Substitutions in a minibinder against a sensor histidine kinase

An exposed methionine on a loop marked one side of this site, with a phenylalanine nearby and helices bearing leucines and glutamates alongside. The target was a sensor histidine kinase from Pseudomonadota, possibly just one domain of it. All structures and binding effects here were model predictions, and experiments might show something different.

Target sequence: RQLIRKAPRKKEPVNINEAIREIVELVQGEARKCGALLAMQLAECLPSVEGDRVELQQVMLNLIINALEAMSGIDGLRQVHVSTGEADGGCVLVTVRDSGPGFGPNGADHAFTAFYTTKSTGLGMGLSICRSIIDAHRGRLWASECSPRGALVQFTLPRHHDVSSS

Starting binder, 63 residues: MKKKYKIELFENFFETYIKEFIKKMKREKKRKGLSSEKFAKIAKRFFRRFARYARILARLDKQ

In silico complex, binder last:
Amino acid sequence: RQLIRKAPRKKEPVNINEAIREIVELVQGEARKCGALLAMQLAECLPSVEGDRVELQQVMLNLIINALEAMSGIDGLRQVHVSTGEADGGCVLVTVRDSGPGFGPNGADHAFTAFYTTKSTGLGMGLSICRSIIDAHRGRLWASECSPRGALVQFTLPRHHDVSSS
Amino acid sequence: MKKKYKIELFENFFETYIKEFIKKMKREKKRKGLSSEKFAKIAKRFFRRFARYARILARLDKQ
Repeated sequence: RQLIRKAPRKKEPVNINEAIREIVELVQGEARKCGALLAMQLAECLPSVEGDRVELQQVMLNLIINALEAMSGIDGLRQVHVSTGEADGGCVLVTVRDSGPGFGPNGADHAFTAFYTTKSTGLGMGLSICRSIIDAHRGRLWASECSPRGALVQFTLPRHHDVSSS
Repeated sequence: MKKKYKIELFENFFETYIKEFIKKMKREKKRKGLSSEKFAKIAKRFFRRFARYARILARLDKQ
């Protein structure tokens, strides 16, 4: 059908640090409204990734908003920390960490089950969208618990290579 | 951030989240029927997230 053949956006070399910086600047006001500190630690020298800048920025926005929403009921310090680095095989690694309650017992394994939540109704929509986008970029997205508390959502993206010419 | 990118972010968010919301509603209806309570909870979360995105995107018009 027509919608199945959705016209693809241009894939291009993306500076992931700059894309993240733009999103973090965009959401600083929202973080402040939530009483949360939003900070970055971006690696200085990252390769570009091949991707759709808007889709990757949507992932970052969704992950940060998920973190803010997760912390809305906690009494302690509310922090979201976004970082980048290199991972195995020269991939780019992006990490979003919050100081919220985390996913609960076994919740990290269930974080991508549609509609999973520690509350009664399906709240996992943002992560399933994020996983779909990262999968389409040939990356991997996963979630885990932080010690002593908090959620950790990470994804990898293959570095941009012009291997088609070789 | 460029105004073009903000509009594209909004369009992409709108398309994907609307499709996912509709898919969730159809699945819940098929499984056990969709109570008004369950519909309201799912819809409230969806529109809360949508409103949050709209506020974020509108904020750049104030800068």

The binder began with two helices against the target. Helix 1 ran past target Val54, Gln58 and Met125, while helix 2 met target Leu26, Leu61 and Ile65 and formed salt bridges with Glu30 and Glu69. Each mutant was made from, and compared with, the best design up to that point, called the working design.

1. Thr16Asn + Lys41Gln + Arg45Pro raised computed binding and became the working design. On helix 1, Asn16 kept the hydrogen bond to target Gln58 and also reached Ile129. On helix 2, Pro45 traded the arginine's hydrogen bond to the target Gly122 backbone for contact with Thr117, while position 41 had no lasting contact either way. No single substitution could be credited.

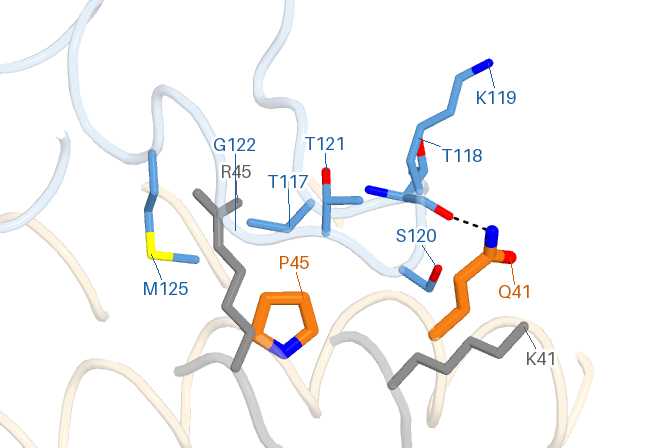
Arg45Pro and Lys41Gln near target Thr117, Gly122 and Met125, with old side chains gray, new ones orange and target residues blue. Only one of the repeated predictions is pictured each time, with dashes for its possible hydrogen bonds; the description keeps to bonds found in a majority of the models.

2. With Leu9Ala + Ile56Leu, computed binding went down. Binder Leu9 had lain against target Gln57, Gln58 and Leu61, whereas alanine reached only Val54. Leu56 kept the isoleucine's nonpolar partners but lost target Glu30, and the binder shifted. Lost bulk at position 9 was a plausible cause, though it was not tested alone.

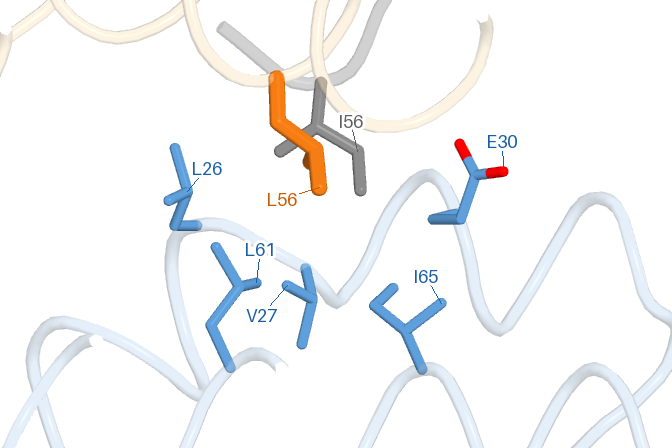
Ile56Leu among target Leu26, Val27, Glu30 and Ile65.

3. Phe13Leu sent computed binding up and was carried forward. The helix 1 phenylalanine had only grazed target Gln58, but leucine settled against it, and binder Tyr53 regained a hydrogen bond to target Asn62. The smaller, branched side chain probably fitted this space better than a flat ring.

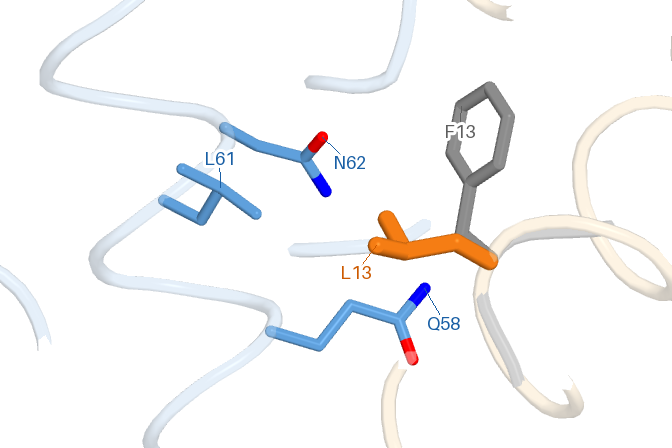
Phe13Leu beside target Gln58, Leu61 and Asn62.

4. Lys19Glu left computed binding about level and was not kept. Neither side chain held a contact with the target from this helix 1 position, which may explain why reversing the charge mattered so little.

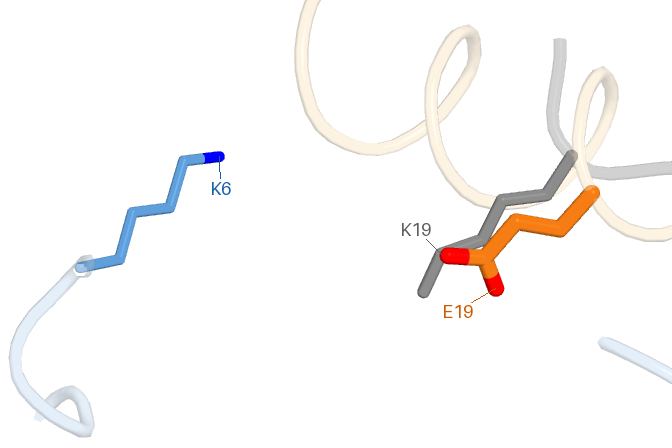
Lys19Glu near target Lys6.

5. Computed binding fell sharply with Tyr5Glu + Arg49Met + Arg52Gly. Both binder arginines had formed salt bridges with target Glu69, and Arg52 also paired with Glu30. Met49 merely brushed target Asn66, and Gly52 touched nothing. In the shifted pose, binder Glu5 sat near the like charge of target Glu22, so both helices appeared to have lost charge complementarity.

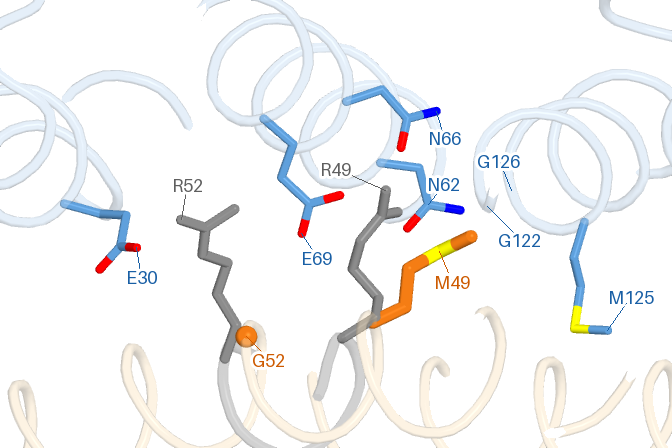
Arg49Met and Arg52Gly facing target Glu30, Asn66 and Glu69.

6. Tyr53Gln lowered computed binding. Glutamine preserved the tyrosine's contacts with target Leu61 and Ile65 and its hydrogen bond to Asn62, so the local partners did not explain the drop. However, binder Tyr17 and Arg49 both lost target Met125, hinting that the ring helped support the surrounding interface.

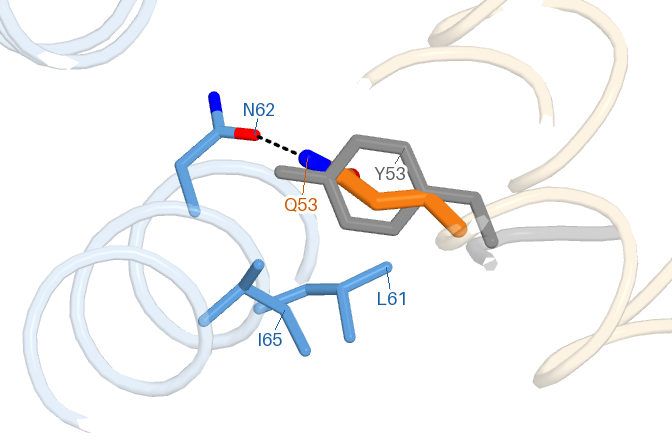
Tyr53Gln against target Leu61, Asn62 and Ile65.

7. Computed binding rose with Lys24Gln + Ile42Met, and this became the working design. Neither old side chain had a lasting contact, but Gln24 hydrogen-bonded to target Ser128 and Met42 lightly touched Met125. The binder also moved, bringing its Met1 and Lys6 onto target Glu25. The gain could have come from either substitution or from the new placement.

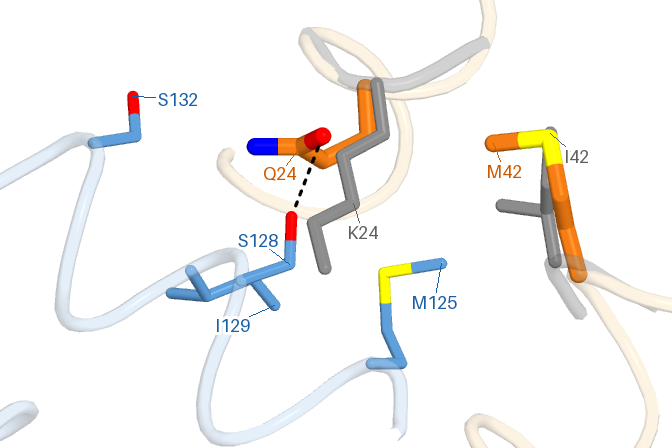
Lys24Gln and Ile42Met near target Met125, Ser128 and Ile129, with the old binder overlaid on the new pose.

8. Leu9Trp + Lys38Asn drove computed binding far down. Binder Leu9 had rested on target Leu26. Tryptophan added Ile23, Val54 and a hydrogen bond to Gln57, but the binder shifted and its N-terminus left target Glu25. Asn38 lost a faint contact with target Thr121. The large indole may have won its local contacts by displacing the helix.

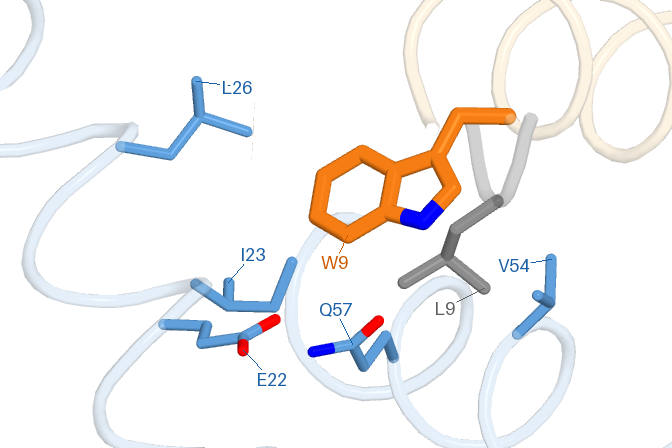
Leu9Trp among target Ile23, Leu26, Val54 and Gln57, with the old binder overlaid on the new pose.

9. Glu15Gly + Arg55Ala also caused a large fall in computed binding. Neither position held a target contact before or after, so direct contacts offered no explanation. The pose moved and the hold on target Glu25 went. Glycine tends to destabilize helices, so a weakened helix 1 was one possibility.

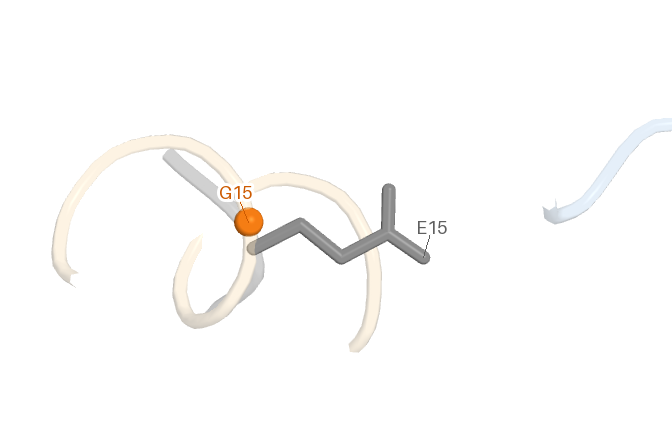
Glu15Gly, with the old binder overlaid on the new pose and no target residue close enough to draw.

10. Arg49Met by itself brought computed binding down. Methionine still lay against target Ile65 but could not replace the hydrogen bond to Asn66 or the salt bridge with Glu69. This suggested that the arginine's charged tip mattered in addition to its hydrocarbon stem.

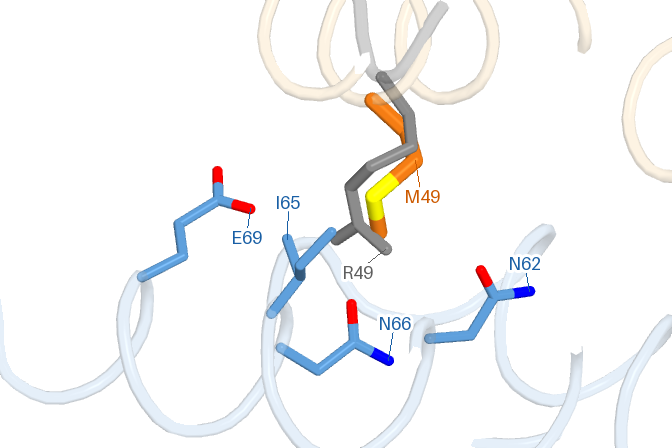
Arg49Met beside target Ile65, Asn66 and Glu69.

11. For Leu13Met + Lys19Arg + Tyr53Phe, computed binding declined. Met13 kept target Gln58 and Leu61 but lost Gln57. Arg19 shed both the lysine's salt bridge with target Glu55 and its proximity to the positive target Arg9. Phe53 stayed against target Leu61 and Ile65 but lacked the hydroxyl to bond with Asn62. The pose shifted too, and these effects could not be separated.

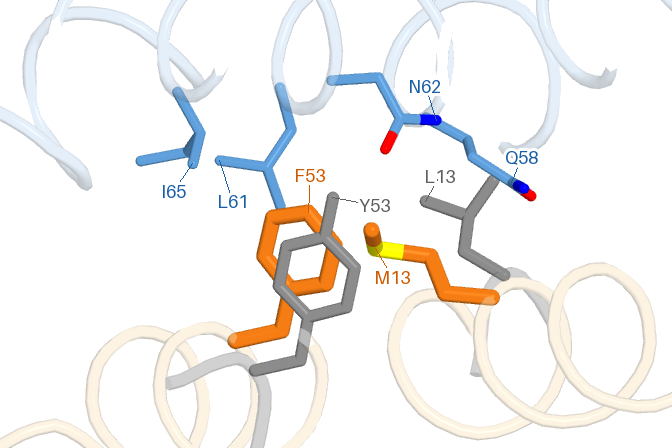
Leu13Met and Tyr53Phe near target Gln58, Leu61, Asn62 and Ile65, with the old binder overlaid on the new pose.

12. Leu9Arg + Glu11Asp cut computed binding severely. The new binder arginine paired with target Glu22 and hydrogen-bonded to Gln57, but it gave up Leu26 and approached the like charge of Arg53 as the pose moved. Position 11 stayed off the target. The polar bonds seemed a poor exchange for leucine's nonpolar contact, although aspartate could also have weakened the helix.

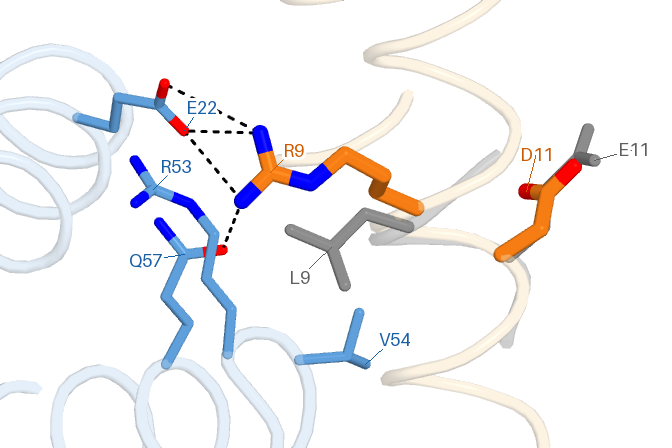
Leu9Arg and Glu11Asp near target Glu22, Arg53 and Gln57, with the old binder overlaid on the new pose.

13. Under Arg49Met + Arg52Gly, computed binding dropped steeply. The salt bridges from these positions to target Glu30 and Glu69 vanished, Met49 made only glancing contacts, and the binder shifted. Because Arg49Met alone had cost less in the same working design, the extra loss pointed to position 52, through its missing charge, the flexibility of glycine, or both.

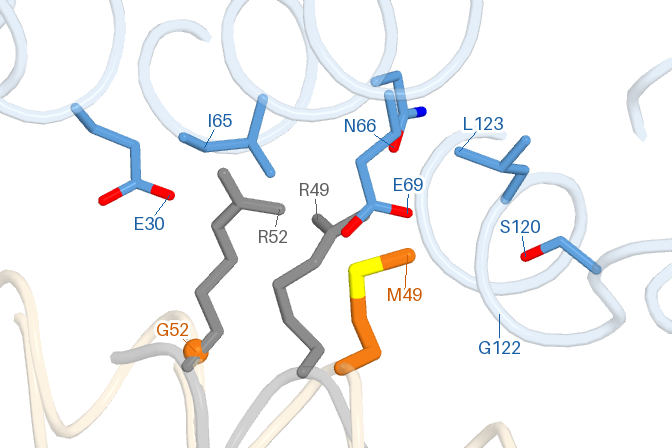
Arg49Met and Arg52Gly opposite target Glu30, Ile65, Asn66 and Glu69.

14. Tyr53Gln, repeated in the newer working design, took computed binding a long way down. Glutamine again kept target Leu61, Ile65 and the hydrogen bond to Asn62, yet the binder moved and lost target Glu25. As in mutant 6, matching the tyrosine's partners was not enough, which suggested a role for the ring's bulk and rigidity.

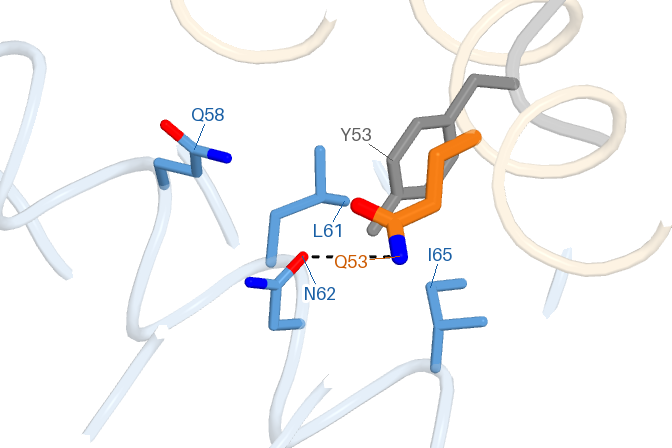
Tyr53Gln beside target Gln58, Leu61, Asn62 and Ile65.

15. Computed binding was essentially unchanged by Phe46Tyr, which was set aside. The helix 2 phenylalanine had skimmed target Met125, while tyrosine rested against both Met125 and Phe115. The accompanying shift cost the binder's Asn16 its contact with target Val54 and Tyr17 its backbone hydrogen bond to Gln58, so gains and losses may have cancelled.

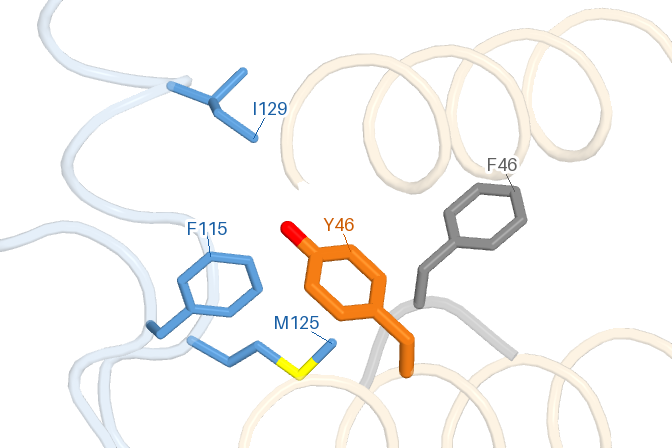
Phe46Tyr near target Phe115, Met125 and Ile129.

16. Leu13Lys + Phe46Tyr + Arg52Gln pushed computed binding down heavily. The mutant could not be placed reliably on the target, so its contacts were unknown. Phe46Tyr alone had been neutral, which cast suspicion on the other substitutions. One put a charge where leucine had nestled against target Leu61, and the other removed the charge that paired with Glu30 and Glu69.

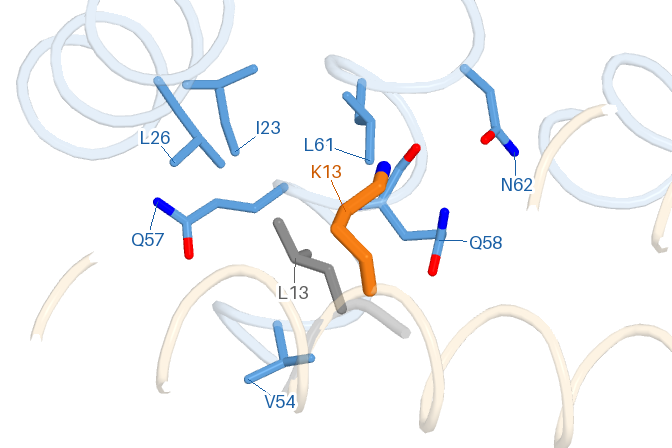
Leu13Lys near target Gln57, Gln58 and Leu61, with the mutant overlaid on the earlier design's pose.

17. Pro45Val reduced computed binding. Proline had sat against target Met125, whereas valine met Phe115 in a shifted pose that lost the N-terminal contacts with target Glu25. Proline's backbone constraint may have helped position this stretch of helix 2 against the loop.

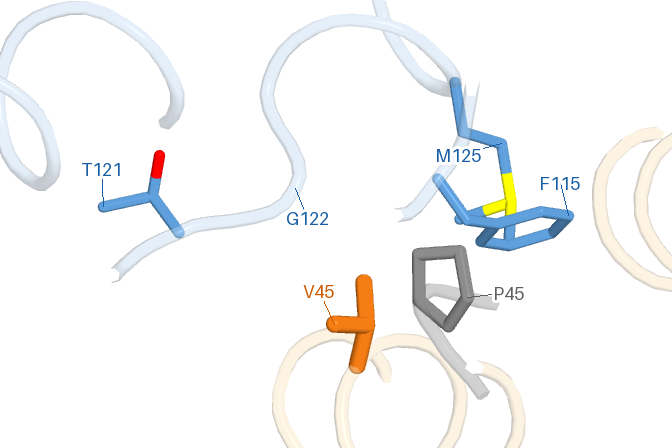
Pro45Val near target Phe115, Gly122 and Met125.

18. With Phe21Met + Phe46Ile, computed binding went up, and both were carried forward. Met21 kept target Met125 and added Ile129, while Ile46 exchanged a faint touch on Met125 for firmer contact with Phe115. The pose adjusted, and binder Gln24 reached target Ile129 too. Slimmer aliphatic side chains may have fitted this hydrophobic patch better than the pair of rings.

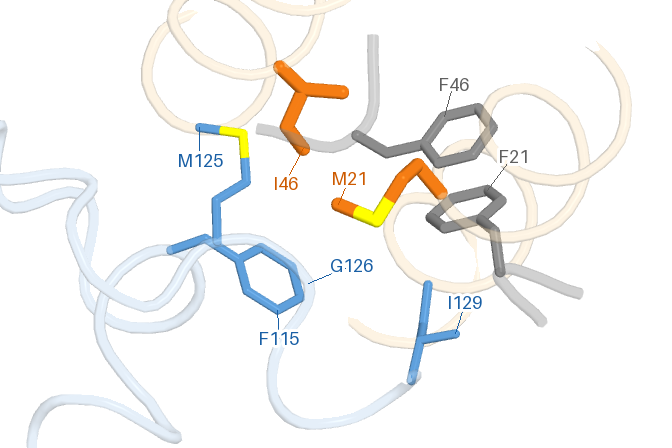
Phe21Met and Phe46Ile against target Phe115, Met125 and Ile129.

19. Met21Phe + Lys23Glu + Lys38Val produced a steep drop in computed binding. The restored phenylalanine held neither target Met125 nor Ile129, Val38 lost a slight touch on Thr118, and position 23 remained off the target. The shifted binder also lost its Tyr5 and Lys6 contacts with target Glu22 and Glu25. This fitted a preference for methionine at 21, but the charge changes could have contributed.

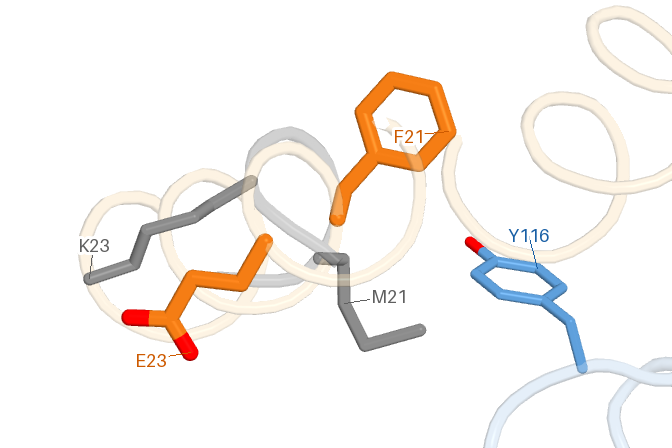
Met21Phe and Lys23Glu near target Tyr116, with the old binder overlaid on the new pose.

The best design overall was mutant 18, with computed binding far above the start and a confidently predicted interface. It carried Phe13Leu + Thr16Asn + Phe21Met + Lys24Gln + Lys41Gln + Ile42Met + Arg45Pro + Phe46Ile.

Final sequence: MKKKYKIELFENLFENYIKEMIKQMKREKKRKGLSSEKFAQMAKPIFRRFARYARILARLDKQ

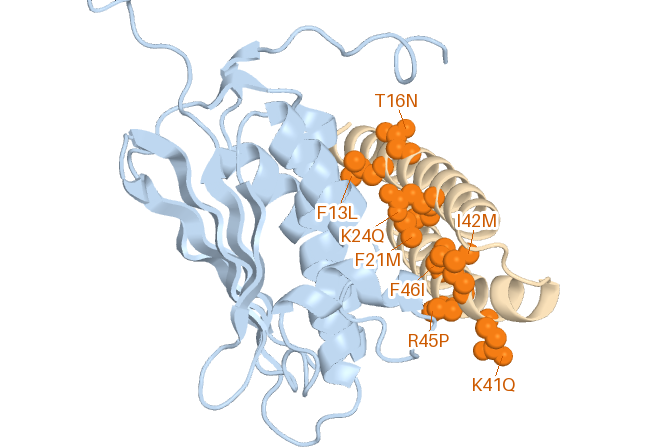
The whole final complex, with the target pale blue, the binder pale orange and side chains that differ from the start shown as orange spheres.

For this target, the predictions favored arginines at binder positions 49 and 52, with Arg49 reaching target Asn66 and Glu69 and Arg52 spanning Glu30 and Glu69. Beside them, position 53 did best as tyrosine against target Leu61 and Ile65. On helix 1, they favored leucines at 9 and 13, covering target Leu26, Gln57, Gln58 and Leu61, while Tyr5 and Lys6 engaged target Glu22 and Glu25. The patch formed by target Phe115, Met125 and Ile129 suited Pro45 and the combination of Met21 and Ile46, with Gln24 alongside.

The predictions argued against neutralizing the arginine pair or replacing the ring at 53 with glutamine. More tentatively, since these changes came with others, they disfavored glycine within the helices, a charge at 9 or 13, and a much smaller or larger residue at 9. Extra local contacts were no guarantee of better computed binding when the rest of the binder slid out of place.